The target was a TetR/AcrR family transcriptional regulator from Rhodobacterales, one of a family of bacterial DNA-binding proteins. The binding site was a mostly helical surface, and the binder was a nanobody (VHH). All structures and changes in binding described here were predicted by computation, and none was measured.

Target sequence: MNERSFSTGTRMAQANISEPPVQPDHRSVEILDGVRRAFSEKGFDGASMQDLARSCGMSVGNFYRYFPSKAAIVAALILRDLAEMEQSFRAILASDDPLSGLRATVRFRVSEASCIGEGQLWAEITAAALRKAEISAVTTHMEHEIVGYLTAIFAKVKGIDPEAARDRYYPQAMLIIMLVKSASMHPAENSVTQTRLTDLLLRTIDRTIDDVAADDLKGRTYA

Starting nanobody: EVQLVESGGGLVQPGRSLTLSCAASGFTSSDIWSGWYRQAPGKQRELVAAIEDGKTEYADSVKGRFTISRDNAKNSIYLQMNSLRPEDTALYYCAILAYQRVYDIRVFIDEYWGQGTQVTVSS

Folding the sequences together gives this model.
Amino acid sequence: MNERSFSTGTRMAQANISEPPVQPDHRSVEILDGVRRAFSEKGFDGASMQDLARSCGMSVGNFYRYFPSKAAIVAALILRDLAEMEQSFRAILASDDPLSGLRATVRFRVSEASCIGEGQLWAEITAAALRKAEISAVTTHMEHEIVGYLTAIFAKVKGIDPEAARDRYYPQAMLIIMLVKSASMHPAENSVTQTRLTDLLLRTIDRTIDDVAADDLKGRTYA
Amino acid sequence: EVQLVESGGGLVQPGRSLTLSCAASGFTSSDIWSGWYRQAPGKQRELVAAIEDGKTEYADSVKGRFTISRDNAKNSIYLQMNSLRPEDTALYYCAILAYQRVYDIRVFIDEYWGQGTQVTVSS
Repeated sequence: MNERSFSTGTRMAQANISEPPVQPDHRSVEILDGVRRAFSEKGFDGASMQDLARSCGMSVGNFYRYFPSKAAIVAALILRDLAEMEQSFRAILASDDPLSGLRATVRFRVSEASCIGEGQLWAEITAAALRKAEISAVTTHMEHEIVGYLTAIFAKVKGIDPEAARDRYYPQAMLIIMLVKSASMHPAENSVTQTRLTDLLLRTIDRTIDDVAADDLKGRTYA
Repeated sequence: EVQLVESGGGLVQPGRSLTLSCAASGFTSSDIWSGWYRQAPGKQRELVAAIEDGKTEYADSVKGRFTISRDNAKNSIYLQMNSLRPEDTALYYCAILAYQRVYDIRVFIDEYWGQGTQVTVSS
């Protein structure tokens, strides 16, 4: 049986089954890892678009198809982080004890930041956002989304409307974000003092969450 | 989940034509770059044709013979291959780069590939 055929006279090859390319289901992860490596070696400002392309194994022209600017790279990194966070926060919202889930997720994020070592890059991005409006817009978007996740958890716990929770608990949500972010940017040391600092930071976050839980809403009733 | 499924490959004689199709599913973004790549045995994968916002580009080796098009209603990308030559023999892949806009920044989300469809041009 000829399994290749759209022509006369030639034995057809096997059924038209193609093998996947080696990399397609993880390509975006691979590209962003290459970008992170270049930033780690040369710094955020120090890495040229040419350096970034080389680290990803691409020509500069091909690289610009993916990322026309460093702001686009920052946005891509942020959207990936947000996608991972969204899954975690949806699980917390679906649980019977959202505050316990939130505390556990925060502990994991603080612990992960110490292990992964991306704090230098995010410190540099934060500094760039102070001077470059396009980067500031992207980092502000990230914070807005994370505030939304946190205050949605608070809304469920307090039994109030999400917009009311956002208005009332924005400072608590923002403080949690700031503390987790600061932990990731703080130089890591393997010491008892570093462990004590991390514990104090986590207790401060827990106390902030406790303050939300204990807030009596002062006569407000949400129908 | 995004899936790209190519079809239309096969064995043909030189000078004949084939149309490759790539059906995309699970896709929510309309901001995409679409391309057809090919890889001959022992060679690197090369871009053959690309389309983005109606603008097309072609490798020099296929200009005037190949035409890429996109049907947004069917979520499909096509490669019309005319005047086929033995050197066009390769495994042909459909690829899509998907984007999302964030505060006027066009942001790369991910890259998707099909499984490929074999085109063999032989007497």

Residues are numbered sequentially along each chain, not by an antibody scheme. One part of the target site offered polar and aromatic side chains, including Arg27, Ser28, Arg65, Tyr66 and Phe67. The other was largely nonpolar, with Ala71, Ala72, Ala75, Ala76, Leu79, Ala137 and Val138 alongside Glu134 and His141.

The starting nanobody engaged this surface mainly through CDR3. Its Val102, Tyr103, Ile105 and Val107 covered the nonpolar part, while its Leu97, Tyr99, Phe108, Asp110 and Glu111, with Trp33 from CDR1, met the polar and aromatic part. Each trial was compared with the reference, meaning the best design up to that point.

Trial 1 introduced W33D in CDR1, and predicted affinity was lower. Trp33 had rested against target Arg65, whereas the aspartate found no steady contact. The pose shifted and binder Tyr37 gained a hydrogen bond to Arg65. A negative charge might seem a natural partner for arginine, but the broad indole ring apparently suited it better. The starting design remained the reference.

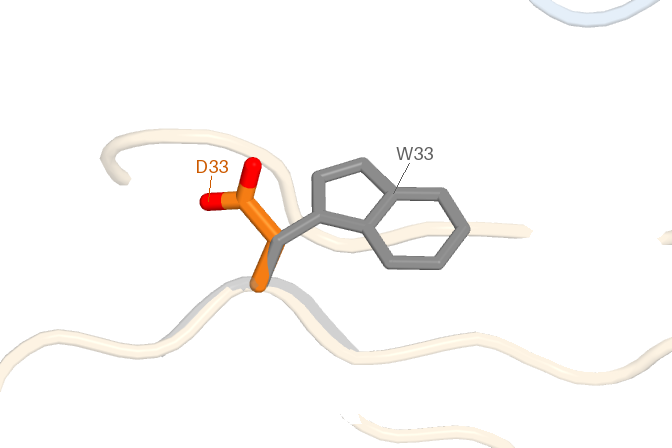
W33D, with the old binder laid onto the new pose, shows the old side chain in gray and the new in orange, with no target residue (blue in close-ups) near enough to draw. Only one of the repeated predictions is pictured each time, with dashes for its possible hydrogen bonds; the discussion ignores those that don't recur across predictions.

In trial 2, the CDR3 mutation Y99F was favored by the calculation. Tyr99 had made a hydrogen bond to the backbone of target Arg65. Lacking the hydroxyl, Phe99 instead lay against target Tyr66 in a shifted pose, suggesting that aromatic packing was worth more here than the polar bond. This design became the reference.

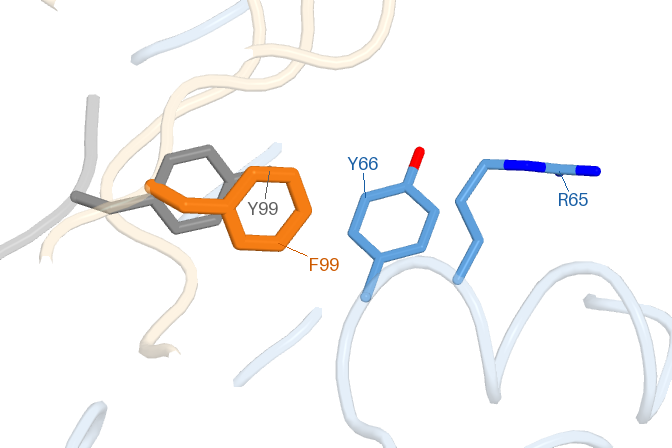
Y99F is shown with target Arg65 and Tyr66.

Trial 3 combined L97V/V102I/Y112D in CDR3 and was predicted to bind more weakly. The shorter Val97 kept target Tyr66 but no longer reached Arg65, while Ile102 added target His141 to the contact with Leu79. Position 112 went from grazing target Pro24 to grazing Asp25, and binder Trp113 left Pro24 as the pose moved. No single mutation could be blamed, and none was kept.

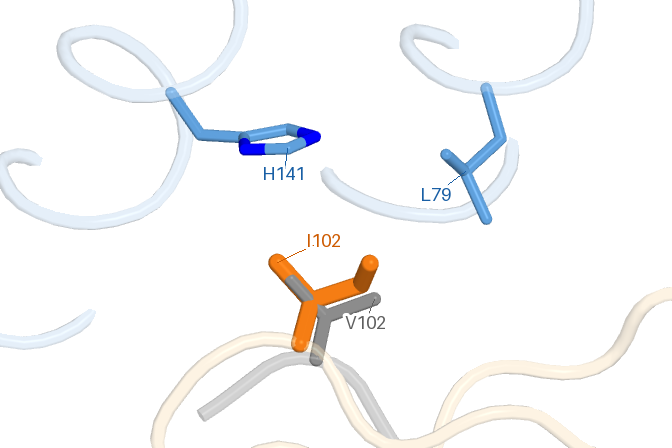
V102I is shown with target Leu79 and His141.

With F108A in trial 4, predicted affinity was far lower. The CDR3 phenylalanine had nestled against target Ser28, Tyr66 and Phe67, and with alanine the nanobody could not be placed reliably. A methyl group was probably too small to replace a ring fitted against two aromatic neighbors.

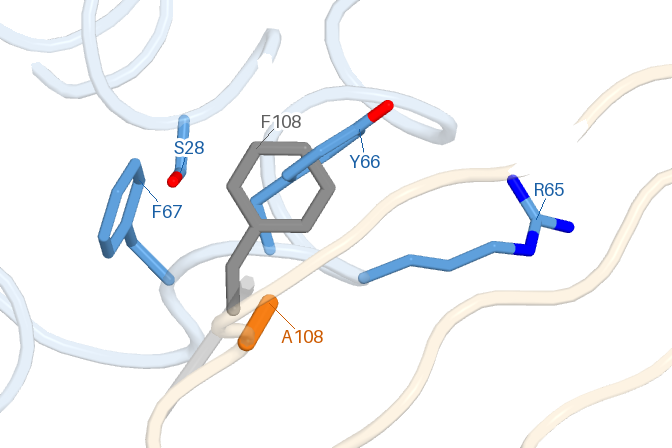
F108A is shown with target Ser28, Arg65, Tyr66 and Phe67.

Trial 5 made F108E, which was expected to be a much weaker binder. Again no dependable pose emerged. Glutamate is longer than alanine, but a flexible, charged side chain was presumably a poor match for the rings of target Tyr66 and Phe67. Phe108 stayed.

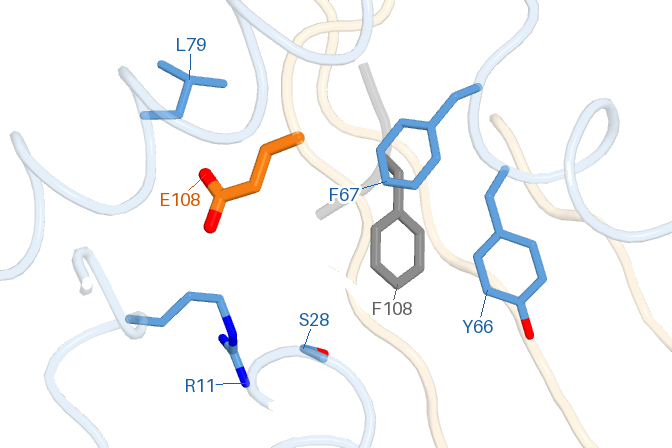
F108E is laid onto the earlier pose, with target residues including Ser28, Tyr66 and Phe67.

The CDR3 mutation I109L, in trial 6, left predicted affinity about the same. Isoleucine had only brushed target Ser28 and Leu79. Leucine did likewise in a shifted pose, also skimming target Arg80. Exchanging similar side chains at the edge of the interface seemed to matter little, and the reference was retained.

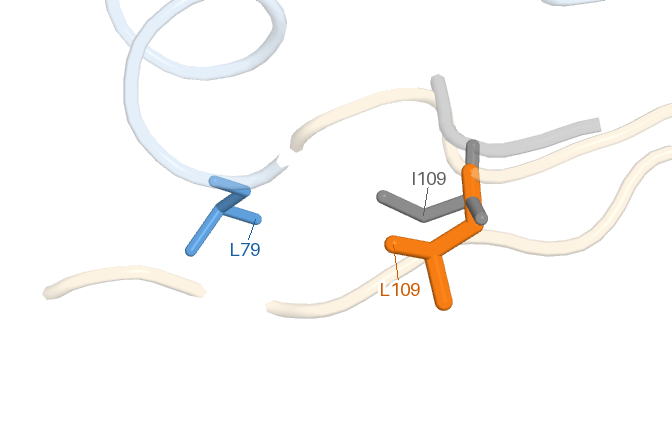
I109L is shown beside target Leu79, with the old binder laid onto the new pose.

Trial 7, R106W/F108I/I109W, was strongly disfavored by the calculation. In the reference, binder Arg106 had made only glancing contact with target Pro68 and Ala72, and Ile109 was similarly peripheral. The variant had no trustworthy pose. Losing the Phe108 ring was a plausible cause, although the two bulky tryptophans could also have disturbed CDR3.

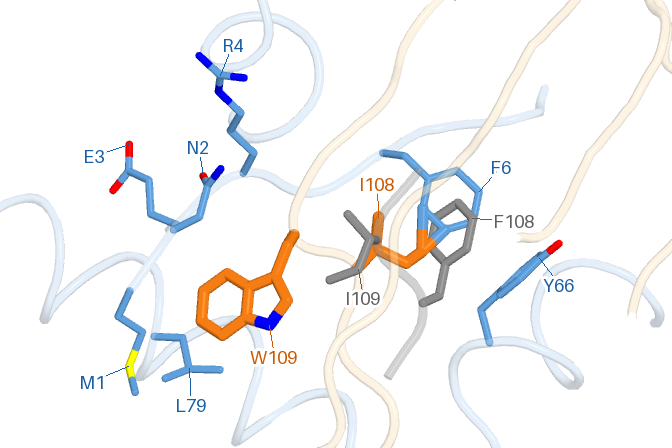
F108I and I109W are shown with target residues including Phe6, Tyr66 and Leu79.

Trial 8 placed E111V in CDR3, and the variant was predicted to bind much more weakly. Glu111 had formed a salt bridge with target Arg27 and a hydrogen bond with Tyr66, lying against both. Valine preserved only the packing with Tyr66. The shifted pose brought binder Arg45 against target Pro24 and binder Asp110 against target Ser28, but these gains evidently did not replace the carboxylate's interactions.

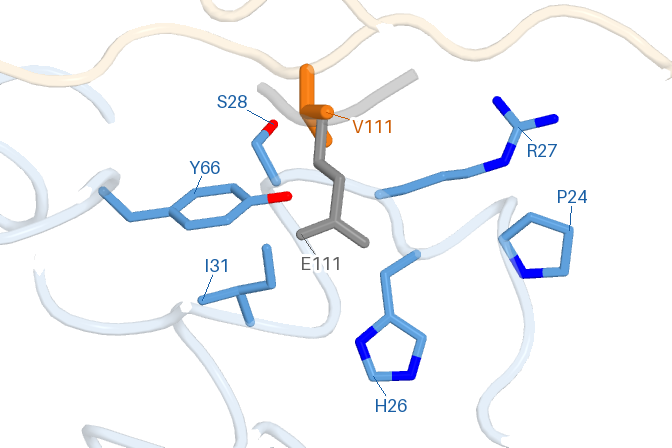
E111V is shown with target residues including Arg27, Ser28 and Tyr66.

For F99Y/I109R/E111D in trial 9, predicted affinity was lower. Tyr99 returned to its hydrogen bond with the backbone of target Arg65, and Arg109 merely grazed target Ser28. Asp111 kept the hydrogen bond to target Tyr66 but lost the Arg27 salt bridge. As the pose moved, binder Gln100 met target Leu79 and binder Ile105 left target Ala71. Undoing the favorable Y99F likely contributed, but the effects were not separable, and the trial 2 design remained the reference.

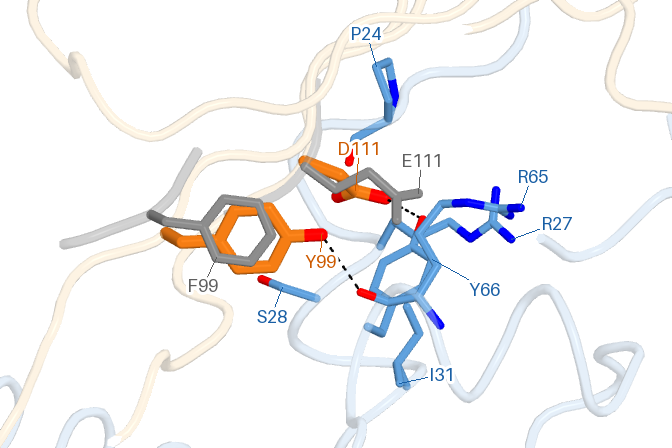
E111D and F99Y are shown with target residues including Arg27, Arg65 and Tyr66, with the old binder laid onto the new pose.

Trial 10 tested E52D/F108G/I109V, which was expected to be a far weaker binder. No reliable placement was found. Binder Glu52, in CDR2, had had no steady target contact and Ile109 very little, so suspicion fell on Gly108, which removed the aromatic side chain and probably loosened the loop.

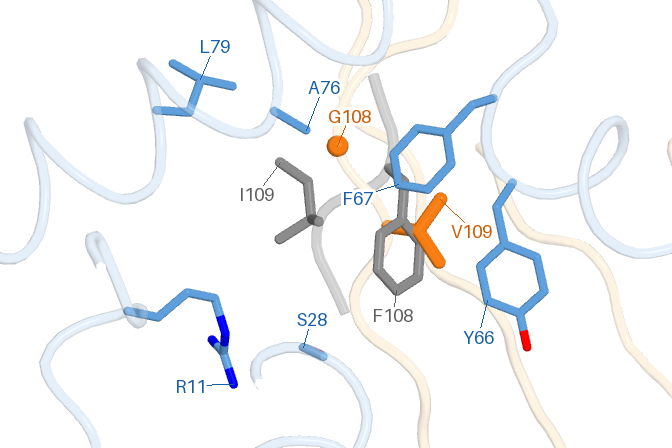
F108G and I109V are laid onto the earlier pose, with target residues including Tyr66, Phe67 and Leu79.

In trial 11, the CDR3 variant Y103V was predicted to bind more tightly. Tyrosine had leaned on target Ala137 alone, whereas valine settled against Ala137, Val138 and His141. The compact, branched side chain appeared to fit this helix more closely. The gain came even though the shifted pose cost binder Glu111 its salt bridge to target Arg27 and binder Trp113 its contact with target Pro24. Y103V joined Y99F in the reference.

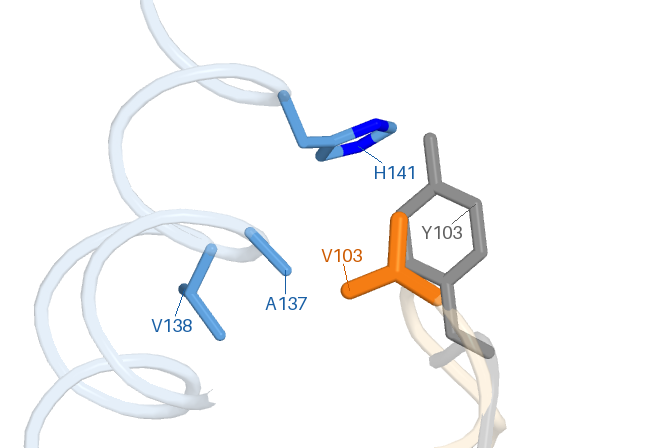
Y103V is shown with target Ala137, Val138 and His141.

The calculation strongly disfavored D110H in trial 12. Asp110 of CDR3 had been hydrogen-bonded to target Ser28, and the histidine variant yielded no credible pose. A bulkier, mostly neutral ring probably could not stand in for the carboxylate there.

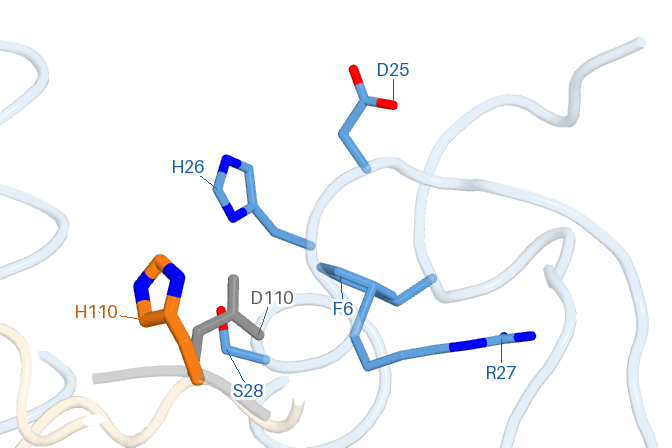
D110H is laid onto the earlier pose, with target residues including His26, Arg27 and Ser28.

Trial 13 introduced E111L, and predicted affinity fell sharply. In this reference Glu111 still packed against target Tyr66 and hydrogen-bonded to it, while with leucine the pose became uncertain. Because the salt bridge was already absent, the result suggested that the polar head mattered beyond that one interaction, consistent with the valine variant.

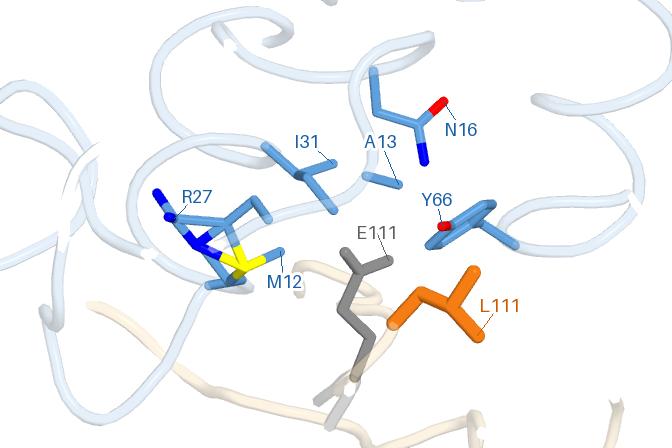
E111L is laid onto the earlier pose, with target residues including Arg27, Ile31 and Tyr66.

Trial 14 brought together V102I/D104G/D110E in CDR3 and was expected to be a stronger binder. Ile102 touched target Leu79 and His141, as valine had, and position 104 made no steady contact before or after. Glu110 kept the hydrogen bond to target Ser28, added one to its backbone and packed against it. In the shifted pose, binder Glu111 regained its salt bridge with target Arg27. Glutamate's longer reach may have helped, but no variant isolated it. All three mutations entered the reference.

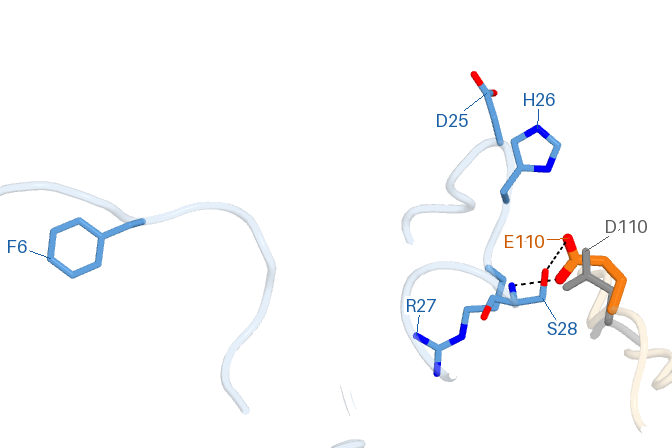
D110E is shown with target residues including His26, Arg27 and Ser28.

With R101I in trial 15, predicted binding was essentially unchanged. The pose shifted, but neither side chain at this CDR3 position held a steady contact with the target, which probably explained the indifference to losing a charge. The mutation was not kept.

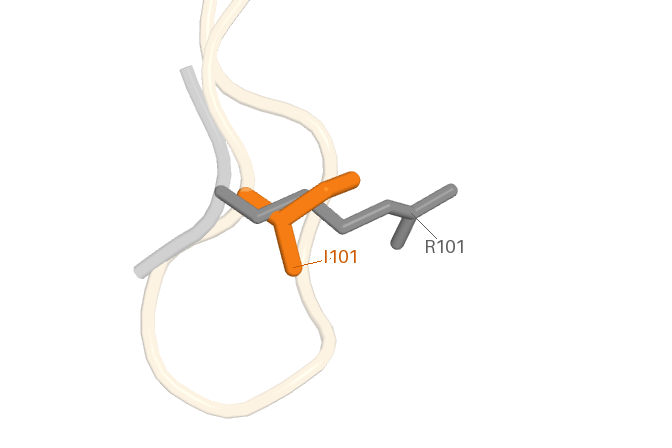
R101I is shown with no target residue close enough to draw.

The best design overall came from trial 14 and carried Y99F/V102I/Y103V/D104G/D110E. It was predicted to bind far more tightly than the starting nanobody, and its interface was modelled with confidence.

Final nanobody: EVQLVESGGGLVQPGRSLTLSCAASGFTSSDIWSGWYRQAPGKQRELVAAIEDGKTEYADSVKGRFTISRDNAKNSIYLQMNSLRPEDTALYYCAILAFQRIVGIRVFIEEYWGQGTQVTVSS

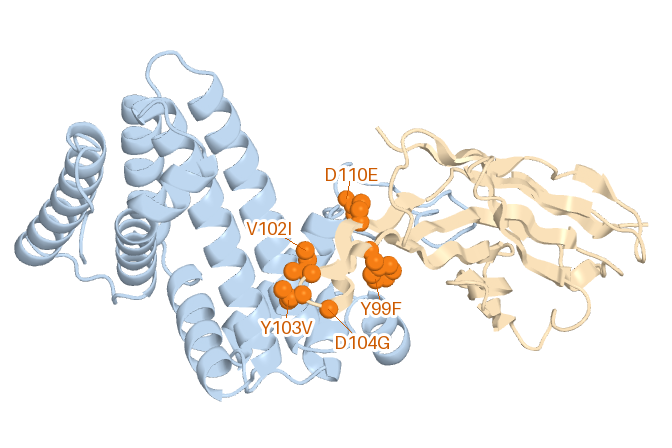
The final complex is shown with the target in pale blue, the binder in pale orange and the side chains that differ from the start as orange spheres.

For this target, the predictions favored an aromatic anchor next to two acidic residues in CDR3. Binder Phe108 fitted against target Ser28, Ile31, Tyr66 and Phe67. Binder Glu110 hydrogen-bonded to target Ser28, and Glu111 engaged target Arg27 and Tyr66. Nearby, the binder's Trp33 and Leu97 supplied broad nonpolar surfaces for target Arg65. Phenylalanine was preferred to tyrosine at binder position 99, although it was not among the final contacts.

Across the nonpolar helices, the favored design used branched aliphatic side chains: Ile102 on target Leu79 and His141, Val103 on Ala137, Val138 and His141, Ile105 on Ala72 and Glu134, and Val107 on Ala75 and Ala76. Binder positions 101 and 109 tolerated the single mutations tried without benefit. The predictions argued against removing the ring at 108, placing histidine at 110 or a hydrophobic residue at 111, and trading Trp33 for aspartate.